Antibody Fv design against an HTH luxR-type domain-containing protein from Actinomycetes

Target sequence: MRTVAAGAAILSPAVIRRLIDHVADPLAGPRRARARERLTALTGREREVALALGRGLSNAEIGAELGMSVPTAKGHVSRLLSKLDLNNRVQVALLVHDADLPD

Starting Fv, numbered sequentially along each chain: VH: EVQLVESGAEVKKPGASVKVSCKASGYTFTNSAIHWVRQAPGQRLEWMGWIVIENGRTKYSQKFQDRVTITRDTSASTAYMELSSLRSEDTAIYYCARRPRDDSDDPSQPSKRYLDYWGQGTLVTVSS VL: QSALTQPASVSGSPGQSITISCTGTSSDIGGYYSVSWFQQHPGKAPKLMLYDDSKRPSGVSSRFSGSKSGNTASLTISGLQAEDEADYYCSSFTLIAKMVFGGGTKLTVL

Here is the predicted structure of the unmutated complex.
Amino acid sequence: MRTVAAGAAILSPAVIRRLIDHVADPLAGPRRARARERLTALTGREREVALALGRGLSNAEIGAELGMSVPTAKGHVSRLLSKLDLNNRVQVALLVHDADLPD
Amino acid sequence: EVQLVESGAEVKKPGASVKVSCKASGYTFTNSAIHWVRQAPGQRLEWMGWIVIENGRTKYSQKFQDRVTITRDTSASTAYMELSSLRSEDTAIYYCARRPRDDSDDPSQPSKRYLDYWGQGTLVTVSS
Amino acid sequence: QSALTQPASVSGSPGQSITISCTGTSSDIGGYYSVSWFQQHPGKAPKLMLYDDSKRPSGVSSRFSGSKSGNTASLTISGLQAEDEADYYCSSFTLIAKMVFGGGTKLTVL
């Protein structure tokens, strides 16, 4: 199971259990197709930020890797959440995980 | 005009360290990252690592992470690469190169992930 | 360190077109990774010729073009000229912010 990093935050047992159940779902194929469709609508930097969130990067790490200041990275993350109608970066990470054909 | 000027050639013995400097001019130094790339004689380009100038965050190639330290001095507009425990196979030309930063809030454009300006290279020769 | 695969050499006559391939994997070329191409003449620093797979910096001739399909990027030089004789390197800047270079291709103009 991959740990989603949010700075120094530690995931609760309930959140960890949800993540495990989500990954083990036998309907992962249809969920993957839907996730890929949503990610295909992203372009340019918004897609890059989504993929970085899928890797659990912090805003500071996003800024360093994608070449922007931390406030700029925070702004891009906020706009991405709004565009995807998602509430937090864990939901983005799950969406990206669903689209990625993991090992 | 953007320029990256590196320190002069160095001759070192095995086991020593070398520190190469890269002085930037013609742009706002803190609006960039500096990469270090080396090239042994007749060999391919080999990425060593980068530093984000604004905050000093670094990332190193796994091959070099135990021996390389990349730093900067923002007041001098200068980045540094130090390689320790030198071996003869470290004989190479060491380049610094700029990765520009883009603080645009337009999400439709891709991030700038390219090296647009390079230093002239610093030859480091390691011989006994 | 993973390497991108390029042919060791290519050659062409003045006026012809040549293509240099750069092959990697889905973790360095495929997908959303940015491919750059560099030209290096003997004794000189590399010069950026293409970025973001196909974009040219200001001052680079339109004879240089690039494309990417699957895990392979390509550099095409049309209207080959003597000054194009150089080494050419592809690179990939991955989302984990590591760079990978190809082994280089020596272009000879006959």
């Amino acid at each position: 199971m991959r740990t989603v990093a949010a700075g120094a935050a530690i995931l609760s047992p309930a959140v960890i259990r949800r993540l495990i159940d989500h990954v083990a779902d036998p309907l992962a194929g249809p969920r993957r197709a839907r996730a890929r469709e949503r990610l295909t609508a992203l372009t340019g930097r918004e897609r890059e930020v989504a993929l970085a969130l899928g890797r659990g990067l912090s805003n500071a790490e996003i800024g360093a890797e994608l070449g922007m200041s931390v406030p700029t990275a925070k702004g891009h993350v906020s706009r991405l959440l709004s565009k995807l109608d998602l509430n937090n970066r864990v939901q983005v990470a799950l969406l990206v995980h669903d689209a990625d054909l993991p090992d | 005009e953007v320029q990256l000027v590196e320190s002069g050639a160095e001759v070192k013995k095995p086991g020593a360290s070398v520190k190469v400097s890269c002085k930037a001019s013609g742009y706002t130094f803190t609006n960039s990252a500096i990469h270090w790339v080396r090239q042994a004689p007749g060999q391919r380009l080999e990425w060593m690592g980068w530093i984000v100038i604004e905050n000093g965050r670094t990332k190193y190639s796994q091959k070099f992470q135990d021996r390389v330290t990349i730093t900067r001095d923002t007041s001098a507009s200068t980045a540094y690469m130090e390689l320790s425990s030198l071996r003869s196979e470290d004989t190479a030309i060491y380049y610094c190169a700029r990765r520009p930063r883009d603080d645009s809030d337009d999400p439709s454009q891709p991030s700038k992930r390219y090296l647009d300006y390079w230093g002239q290279g610093t030859l480091v020769t390691v011989s006994s | 360190q993973s390497a991108l695969t390029q042919p060791a050499s290519v050659s062409g006559s003045p006026g012809q077109s040549i293509t240099i391939s750069c092959t990697g994997t889905s973790s360095d070329i495929g997908g959303y990774y940015s491919v750059s191409w560099f030209q290096q003449h003997p004794g000189k620093a590399p010069k950026l010729m293409l970025y973001d797979d196909s974009k040219r910096p200001s001052g680079v001739s339109s004879r240089f073009s690039g494309s990417k399909s699957g895990n392979t990027a390509s550099l095409t030089i049309s209207g080959l000229q003597a000054e194009d004789e150089a080494d050419y390197y592809c690179s990939s800047f991955t989302l984990i912010a590591k760079m990978v270079f190809g082994g280089g291709t020596k272009l000879t103009v006959l």

All structures and binding outcomes here are computed predictions, not measurements.

Round 1. If VH Asp102Ser/Lys112Arg is made, the binder is predicted to bind far worse. In the parent, CDR-H3 Asp102 forms a salt bridge with target Arg45, and its backbone hydrogen-bonds to Arg45 and Gly67. VH Lys112 only grazes target Leu66. The variant has no reliable pose, so its contacts are unknown. Serine cannot keep the salt bridge, a likelier cause than the conservative swap at 112.

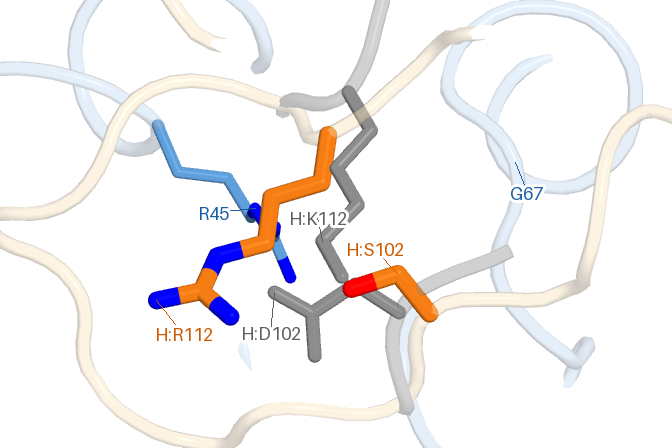
VH Asp102Ser/Lys112Arg near target Arg45 and Gly67, with old side chains gray, new ones orange and target residues blue. The close-ups each come from a single predicted structure, whose polar contacts are dashed; some don't hold up in repeat predictions, and the text doesn't count them.

Round 2. The expected effect of VH Arg99Ala/Ser111Val with VL Ile96Val on affinity is strongly detrimental. VH Arg99 hydrogen-bonds to the backbone of target Ala64, VH Ser111 hydrogen-bonds to target Glu48 and rests against Leu66, and VL Ile96 lies against target Arg55. No dependable pose emerges. Alanine and valine lack polar side chains, so lost hydrogen bonds may be responsible.

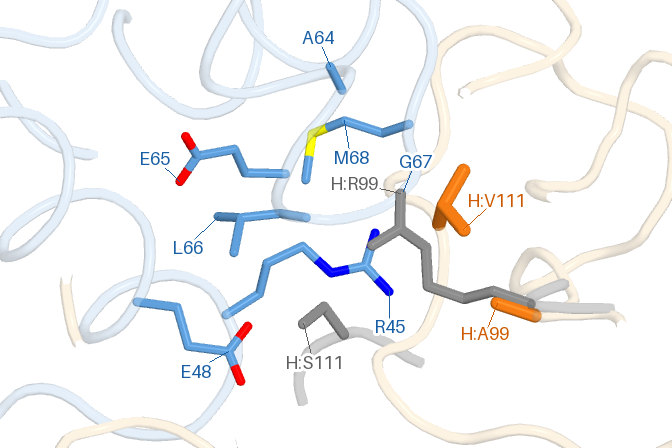
VH Ser111Val/Arg99Ala laid onto the parent's pose, near target Glu48, Ala64 and Leu66.

Round 3. Edited by VH Arg101Gly with VL Ile96Leu, the binder is predicted to bind much less strongly. VH Arg101 lies across the target loop at Gly67 and Met68. Glycine removes that cover and may loosen CDR-H3, while leucine reshapes the VL contact with target Arg55. Without a trustworthy pose, the cause remains open.

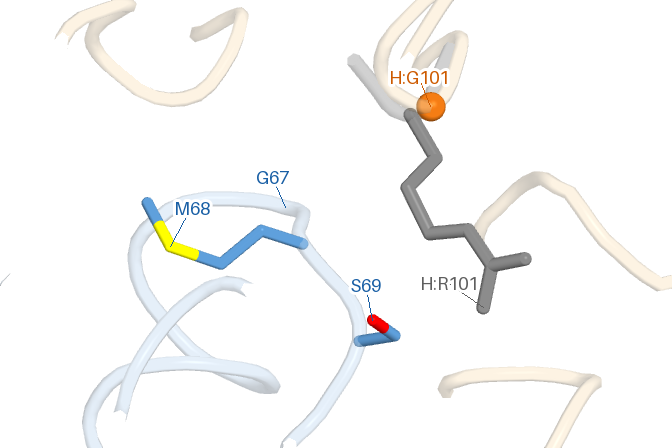
VH Arg101Gly laid onto the parent's pose, near target Gly67, Met68 and Ser69.

Round 4. Predicted binding strength for VH Asp102Ser/Ser104Leu is far lower than for the parent, and the pose is unresolved. The salt bridge to target Arg45 is again removed. VH Ser104 bonds to target Arg45 and His76 through its backbone, which leucine could do in principle, though its bulk may displace the loop.

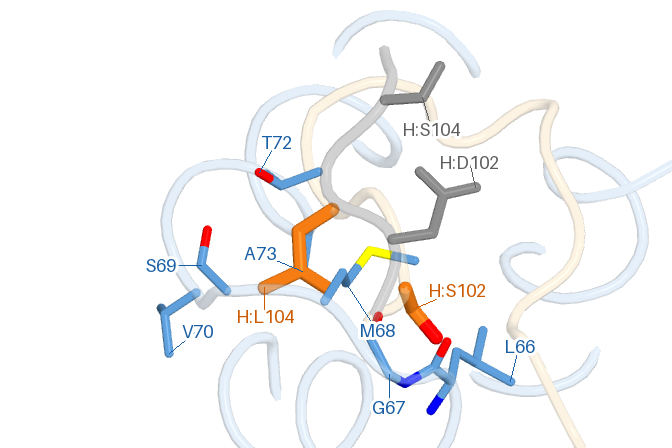
VH Ser104Leu/Asp102Ser laid onto the parent's pose, near target Gly67, Met68 and Thr72.

Round 5. The modelled outcome of VH Arg99Phe with VL Leu95Pro is a large loss of engagement. Phenylalanine cannot make the hydrogen bond from VH Arg99 to target Ala64. VL Leu95, in CDR-L3, contacts target Leu51 and bonds through its backbone to Arg55, an arrangement proline could distort. Either edit might explain why the variant finds no settled pose.

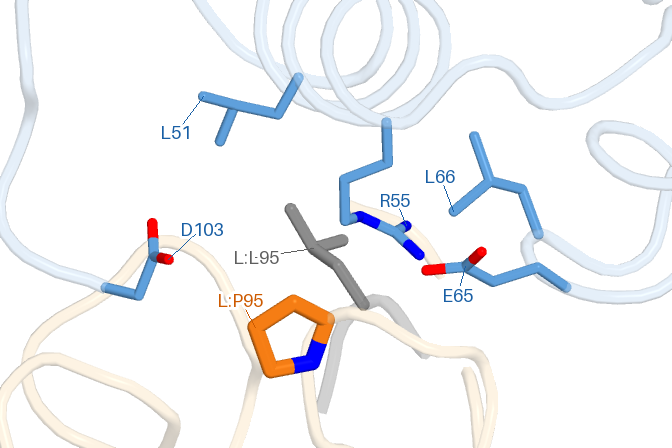
VL Leu95Pro near target Leu51 and Arg55.

Round 6. If VH Asp103Arg and VL Tyr32Val are made, the binder is expected to bind far worse. VH Asp103 hydrogen-bonds to target Ser69 and Thr72, while VL Tyr32, in CDR-L1, covers target Arg47 and Leu51. The pose becomes uncertain. A long, positive arginine plausibly fits poorly where a short acceptor sits, although the smaller VL side chain may also contribute.

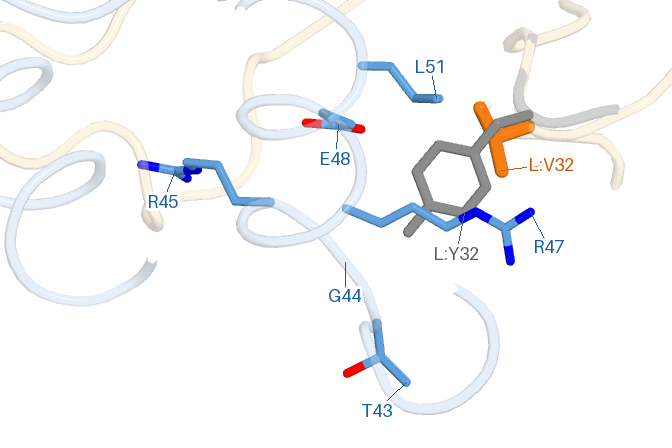
VL Tyr32Val laid onto the parent's pose, near target Arg47 and Leu51.

Round 7. The predicted effect of VH Val52Ile/Ser104Lys/Asp105Tyr on affinity is severely detrimental, with no credible pose. CDR-H2 Val52 touches target Ala64, and the backbones of VH Ser104 and Asp105 bond to target Arg45, His76 and Arg79. Adding a positive charge and removing a negative one beside these arginines is probably unfavorable, and all three replacements need more room.

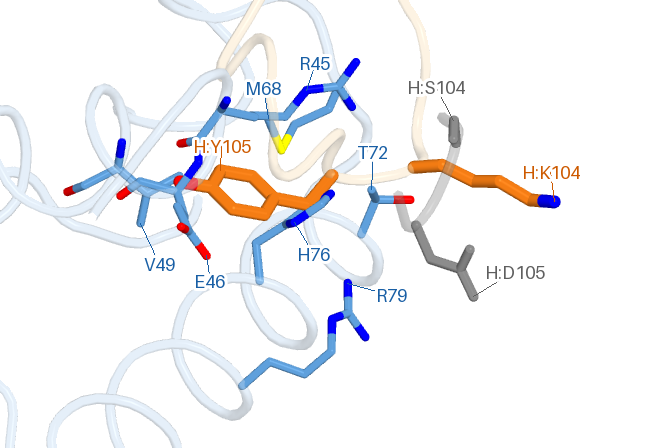
VH Asp105Tyr/Ser104Lys laid onto the parent's pose, near target Arg45, His76 and Arg79.

Round 8. Edited by VH Arg101Phe/Asp103His with VL Tyr32Ser, the binder is predicted to bind about as strongly as the parent. VH Phe101 still covers target Gly67 and Met68, suggesting that bulk matters more there than charge. VH His103 keeps the bond to the target Ser69 backbone and trades the bonds to the Ser69 and Thr72 side chains for packing against Met68 and Ser69. VL Ser32 only brushes target Leu51, and VH Arg57 loses contact with target Ala64. Gains and losses may cancel, and the parent stays.

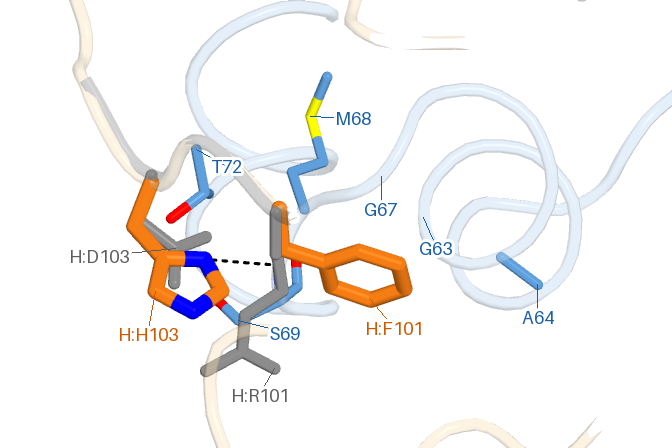
VH Asp103His/Arg101Phe near target Gly67, Met68, Ser69 and Thr72.

Round 9. Computed binding strength for VH Asp102Ser with VL Tyr32Arg/Ala97Val falls far below the parent's. Besides giving up the salt bridge to target Arg45, the variant puts a positive charge where VL Tyr32 meets target Arg47. It also enlarges VL Ala97, which sits against target Glu65. No firm pose is available to separate these possible causes.

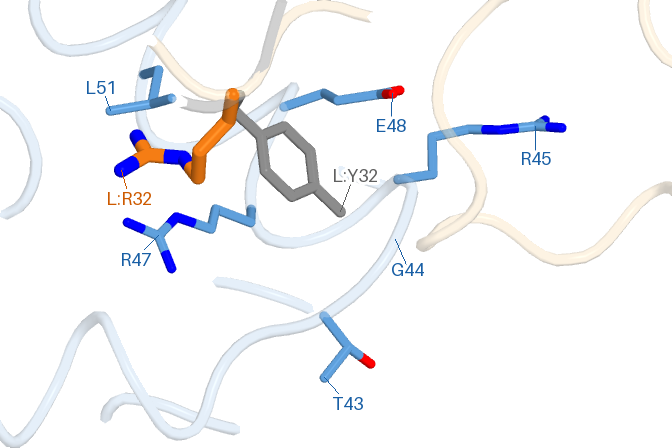
VL Tyr32Arg laid onto the parent's pose, near target Arg45, Arg47 and Leu51.

Round 10. The predicted outcome of VH Ser104Asp/Gln109Ser is a loss of engagement, though a less severe one than in the earlier losing rounds. Both parent residues bond to target Arg45 through their backbones, and an aspartate might seem to suit that neighbor. Yet the variant cannot be placed reliably, and the parent's contacts do not explain why.

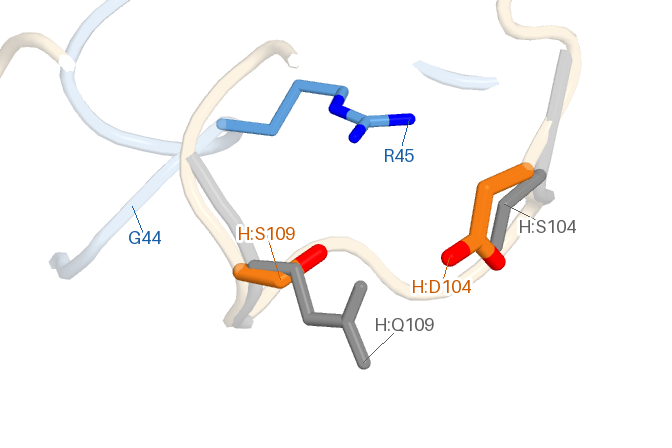
VH Ser104Asp/Gln109Ser near target Gly44 and Arg45.

Round 11. If VH Trp50Arg/Asp102Leu and VL Ala97Tyr are made, the binder is predicted to bind much worse, with no clear pose. CDR-H2 Trp50 offers a broad ring to target Ala64, and arginine replaces it with a flexible, charged chain. VH Leu102 cannot pair with target Arg45, and VL Tyr97 may crowd target Glu65. Any of these could account for the loss.

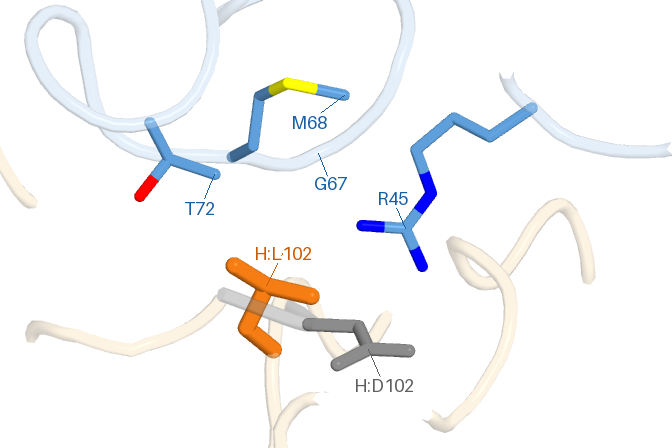
VH Asp102Leu laid onto the parent's pose, near target Arg45 and Gly67.

Round 12. The expected effect of VH Asp102Trp/Asp103Tyr/Ser111Asp on affinity is strongly detrimental. Large rings replace the short acids that hold target Arg45, Ser69 and Thr72. At VH 111, a carboxylate replaces the hydroxyl that bonds to target Glu48. The pose is undetermined, so crowding and charge repulsion are only inferred.

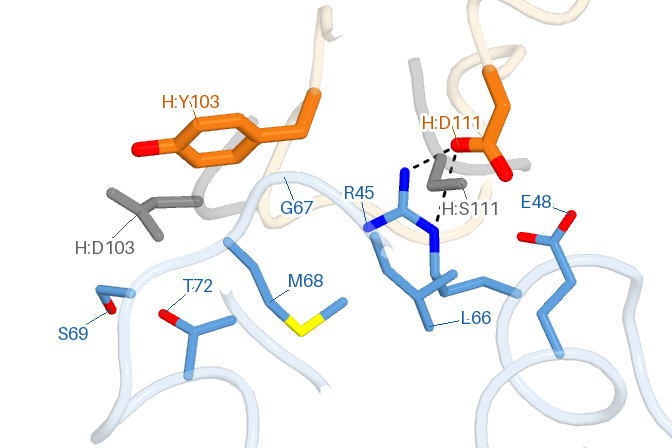
VH Ser111Asp/Asp103Tyr near target Glu48, Ser69 and Thr72.

Round 13. Edited by VH Ser111Lys with VL Ile96Tyr, the binder is predicted to bind far less strongly, again without a usable pose. Lysine complements target Glu48 in charge but may be too long for serine's place beside Glu48 and Leu66. Valine, aspartate and lysine at VH 111 all accompany large losses, hinting at a need for a small hydroxyl. Here, though, the bulkier VL residue near target Arg55 could also be responsible.

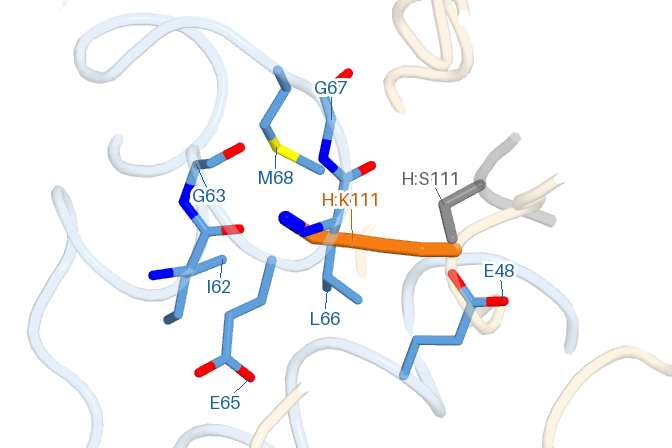
VH Ser111Lys laid onto the parent's pose, near target Glu48 and Leu66.

Round 14. Predicted binding strength for VH Arg57Tyr with VL Ile96Gly is higher than for the parent. In CDR-H2, Tyr57 keeps the contact with target Ala64, and its ring may lie better against that helix. VL Gly96 gives up isoleucine's packing against target Arg55 and only skims Arg55 and Glu65. Meanwhile VL Tyr33 newly contacts the target's C-terminal Asp103 and hydrogen-bonds to its backbone. Glycine may let the light chain settle differently, but neither edit is tested alone. Both are carried forward into the new parent.

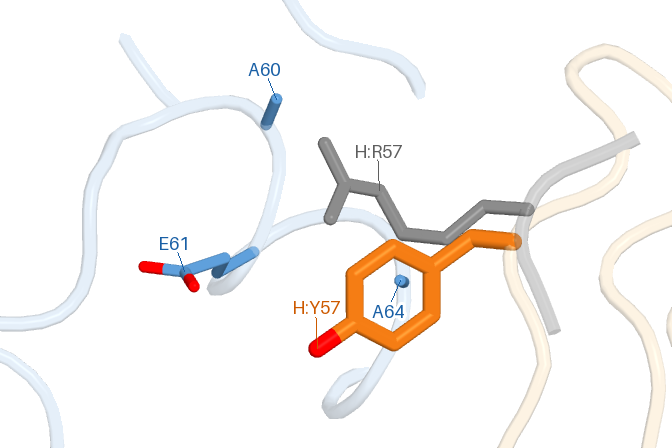
VH Arg57Tyr near target Ala60, Glu61 and Ala64.

Round 15. The modelled outcome of VH Pro107Asp/Pro110Leu with VL Leu95Ile is an improvement in engagement. VH Asp107 keeps proline's backbone bonds to target Arg45 and Glu46, and adds a hydrogen bond to His76 and a salt bridge with Arg79. VH Leu110 rests against target Gly44, which proline scarcely reaches. VL Leu95 now contacts target Asp103, and isoleucine keeps this while adding Arg55. Together these gains appear to outweigh the like charge between VH Asp107 and target Glu46, and the loss of the backbone bond from VH Asp102 to target Arg45. All three edits join the parent.

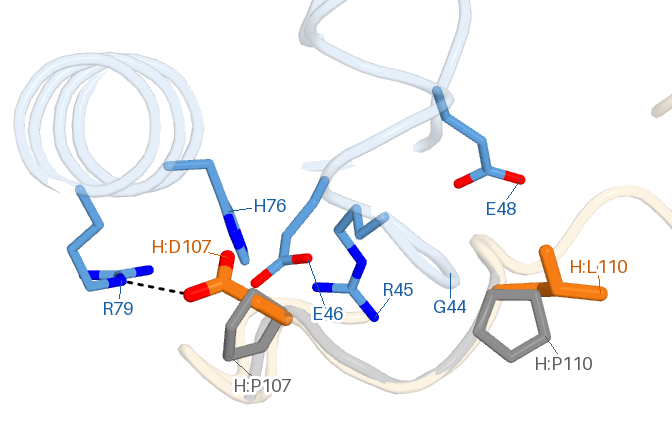
VH Pro107Asp/Pro110Leu near target Gly44, Glu46, His76 and Arg79.

Round 16. If VH Asp102Glu/Ser108Gly and VL Gly96Ser are made, the binder is expected to bind far worse than the new parent, and its pose is no longer dependable. Glutamate keeps the charge, but its extra length may prevent pairing with target Arg45 while the backbone holds Gly67. VH Ser108 only grazes target Thr43 and Gly44, and VL Gly96 also makes little contact. Adding glycine at one and removing it at the other could still reshape the loops.

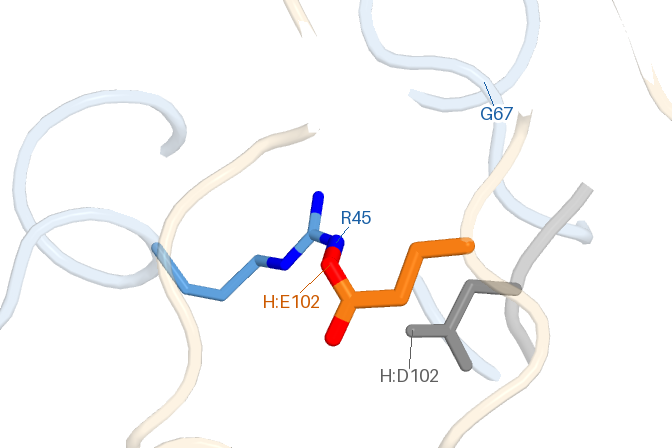
VH Asp102Glu near target Arg45 and Gly67.

The best design is the round 15 variant, carrying VH Arg57Tyr/Pro107Asp/Pro110Leu and VL Leu95Ile/Ile96Gly. It is predicted to bind far better than the starting Fv, with moderate confidence in the modelled interface.

Final sequence: VH: EVQLVESGAEVKKPGASVKVSCKASGYTFTNSAIHWVRQAPGQRLEWMGWIVIENGYTKYSQKFQDRVTITRDTSASTAYMELSSLRSEDTAIYYCARRPRDDSDDDSQLSKRYLDYWGQGTLVTVSS VL: QSALTQPASVSGSPGQSITISCTGTSSDIGGYYSVSWFQQHPGKAPKLMLYDDSKRPSGVSSRFSGSKSGNTASLTISGLQAEDEADYYCSSFTIGAKMVFGGGTKLTVL

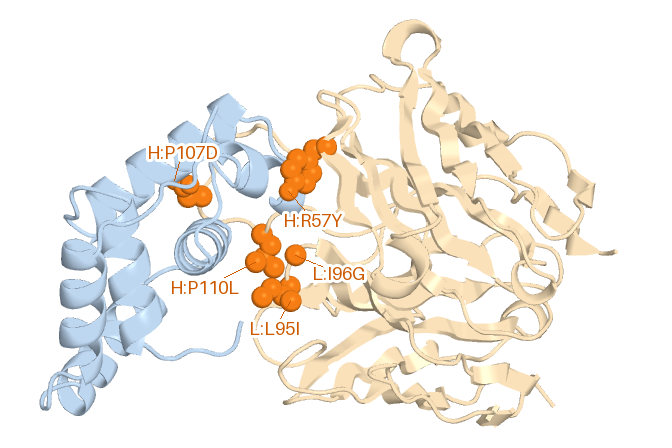
The final complex, with the target pale blue, the binder pale orange and side chains that differ from the start as orange spheres.

The predictions favor a CDR-H3 that matches the target's charges while laying its backbone along target Arg45 and Glu46. That means aspartate at VH 102 for Arg45 and at VH 107 for His76 and Arg79, with serine at VH 111 and arginine at VH 113 for Glu48. VH Arg99 holds the backbone of target Ala64, and VH Lys59 pairs with target Glu65. Near target Gly67 to Thr72, a large side chain at VH 101 and a hydrogen-bonding one at VH 103 seem suitable, with phenylalanine and histidine tolerated in combination.

Around this core, the predictions favor packing from VH Trp50, Val52 and Tyr57 over target Ala64, and from VH Leu110 at target Gly44. On the light chain, they favor Tyr33 and Ile95 toward target Asp103, with glycine at VL 96. VL Tyr32 covers target Arg47 and Leu51 but appears less essential.

They disfavor replacing VH Asp102, even with glutamate, replacing VH Arg99, Ser104 or Ser111, enlarging VL Ala97, and placing positive charges beside the target's arginines. Every round combines edits, so these preferences are inferences, best supported at VH 102, where every replacement accompanies a large predicted loss.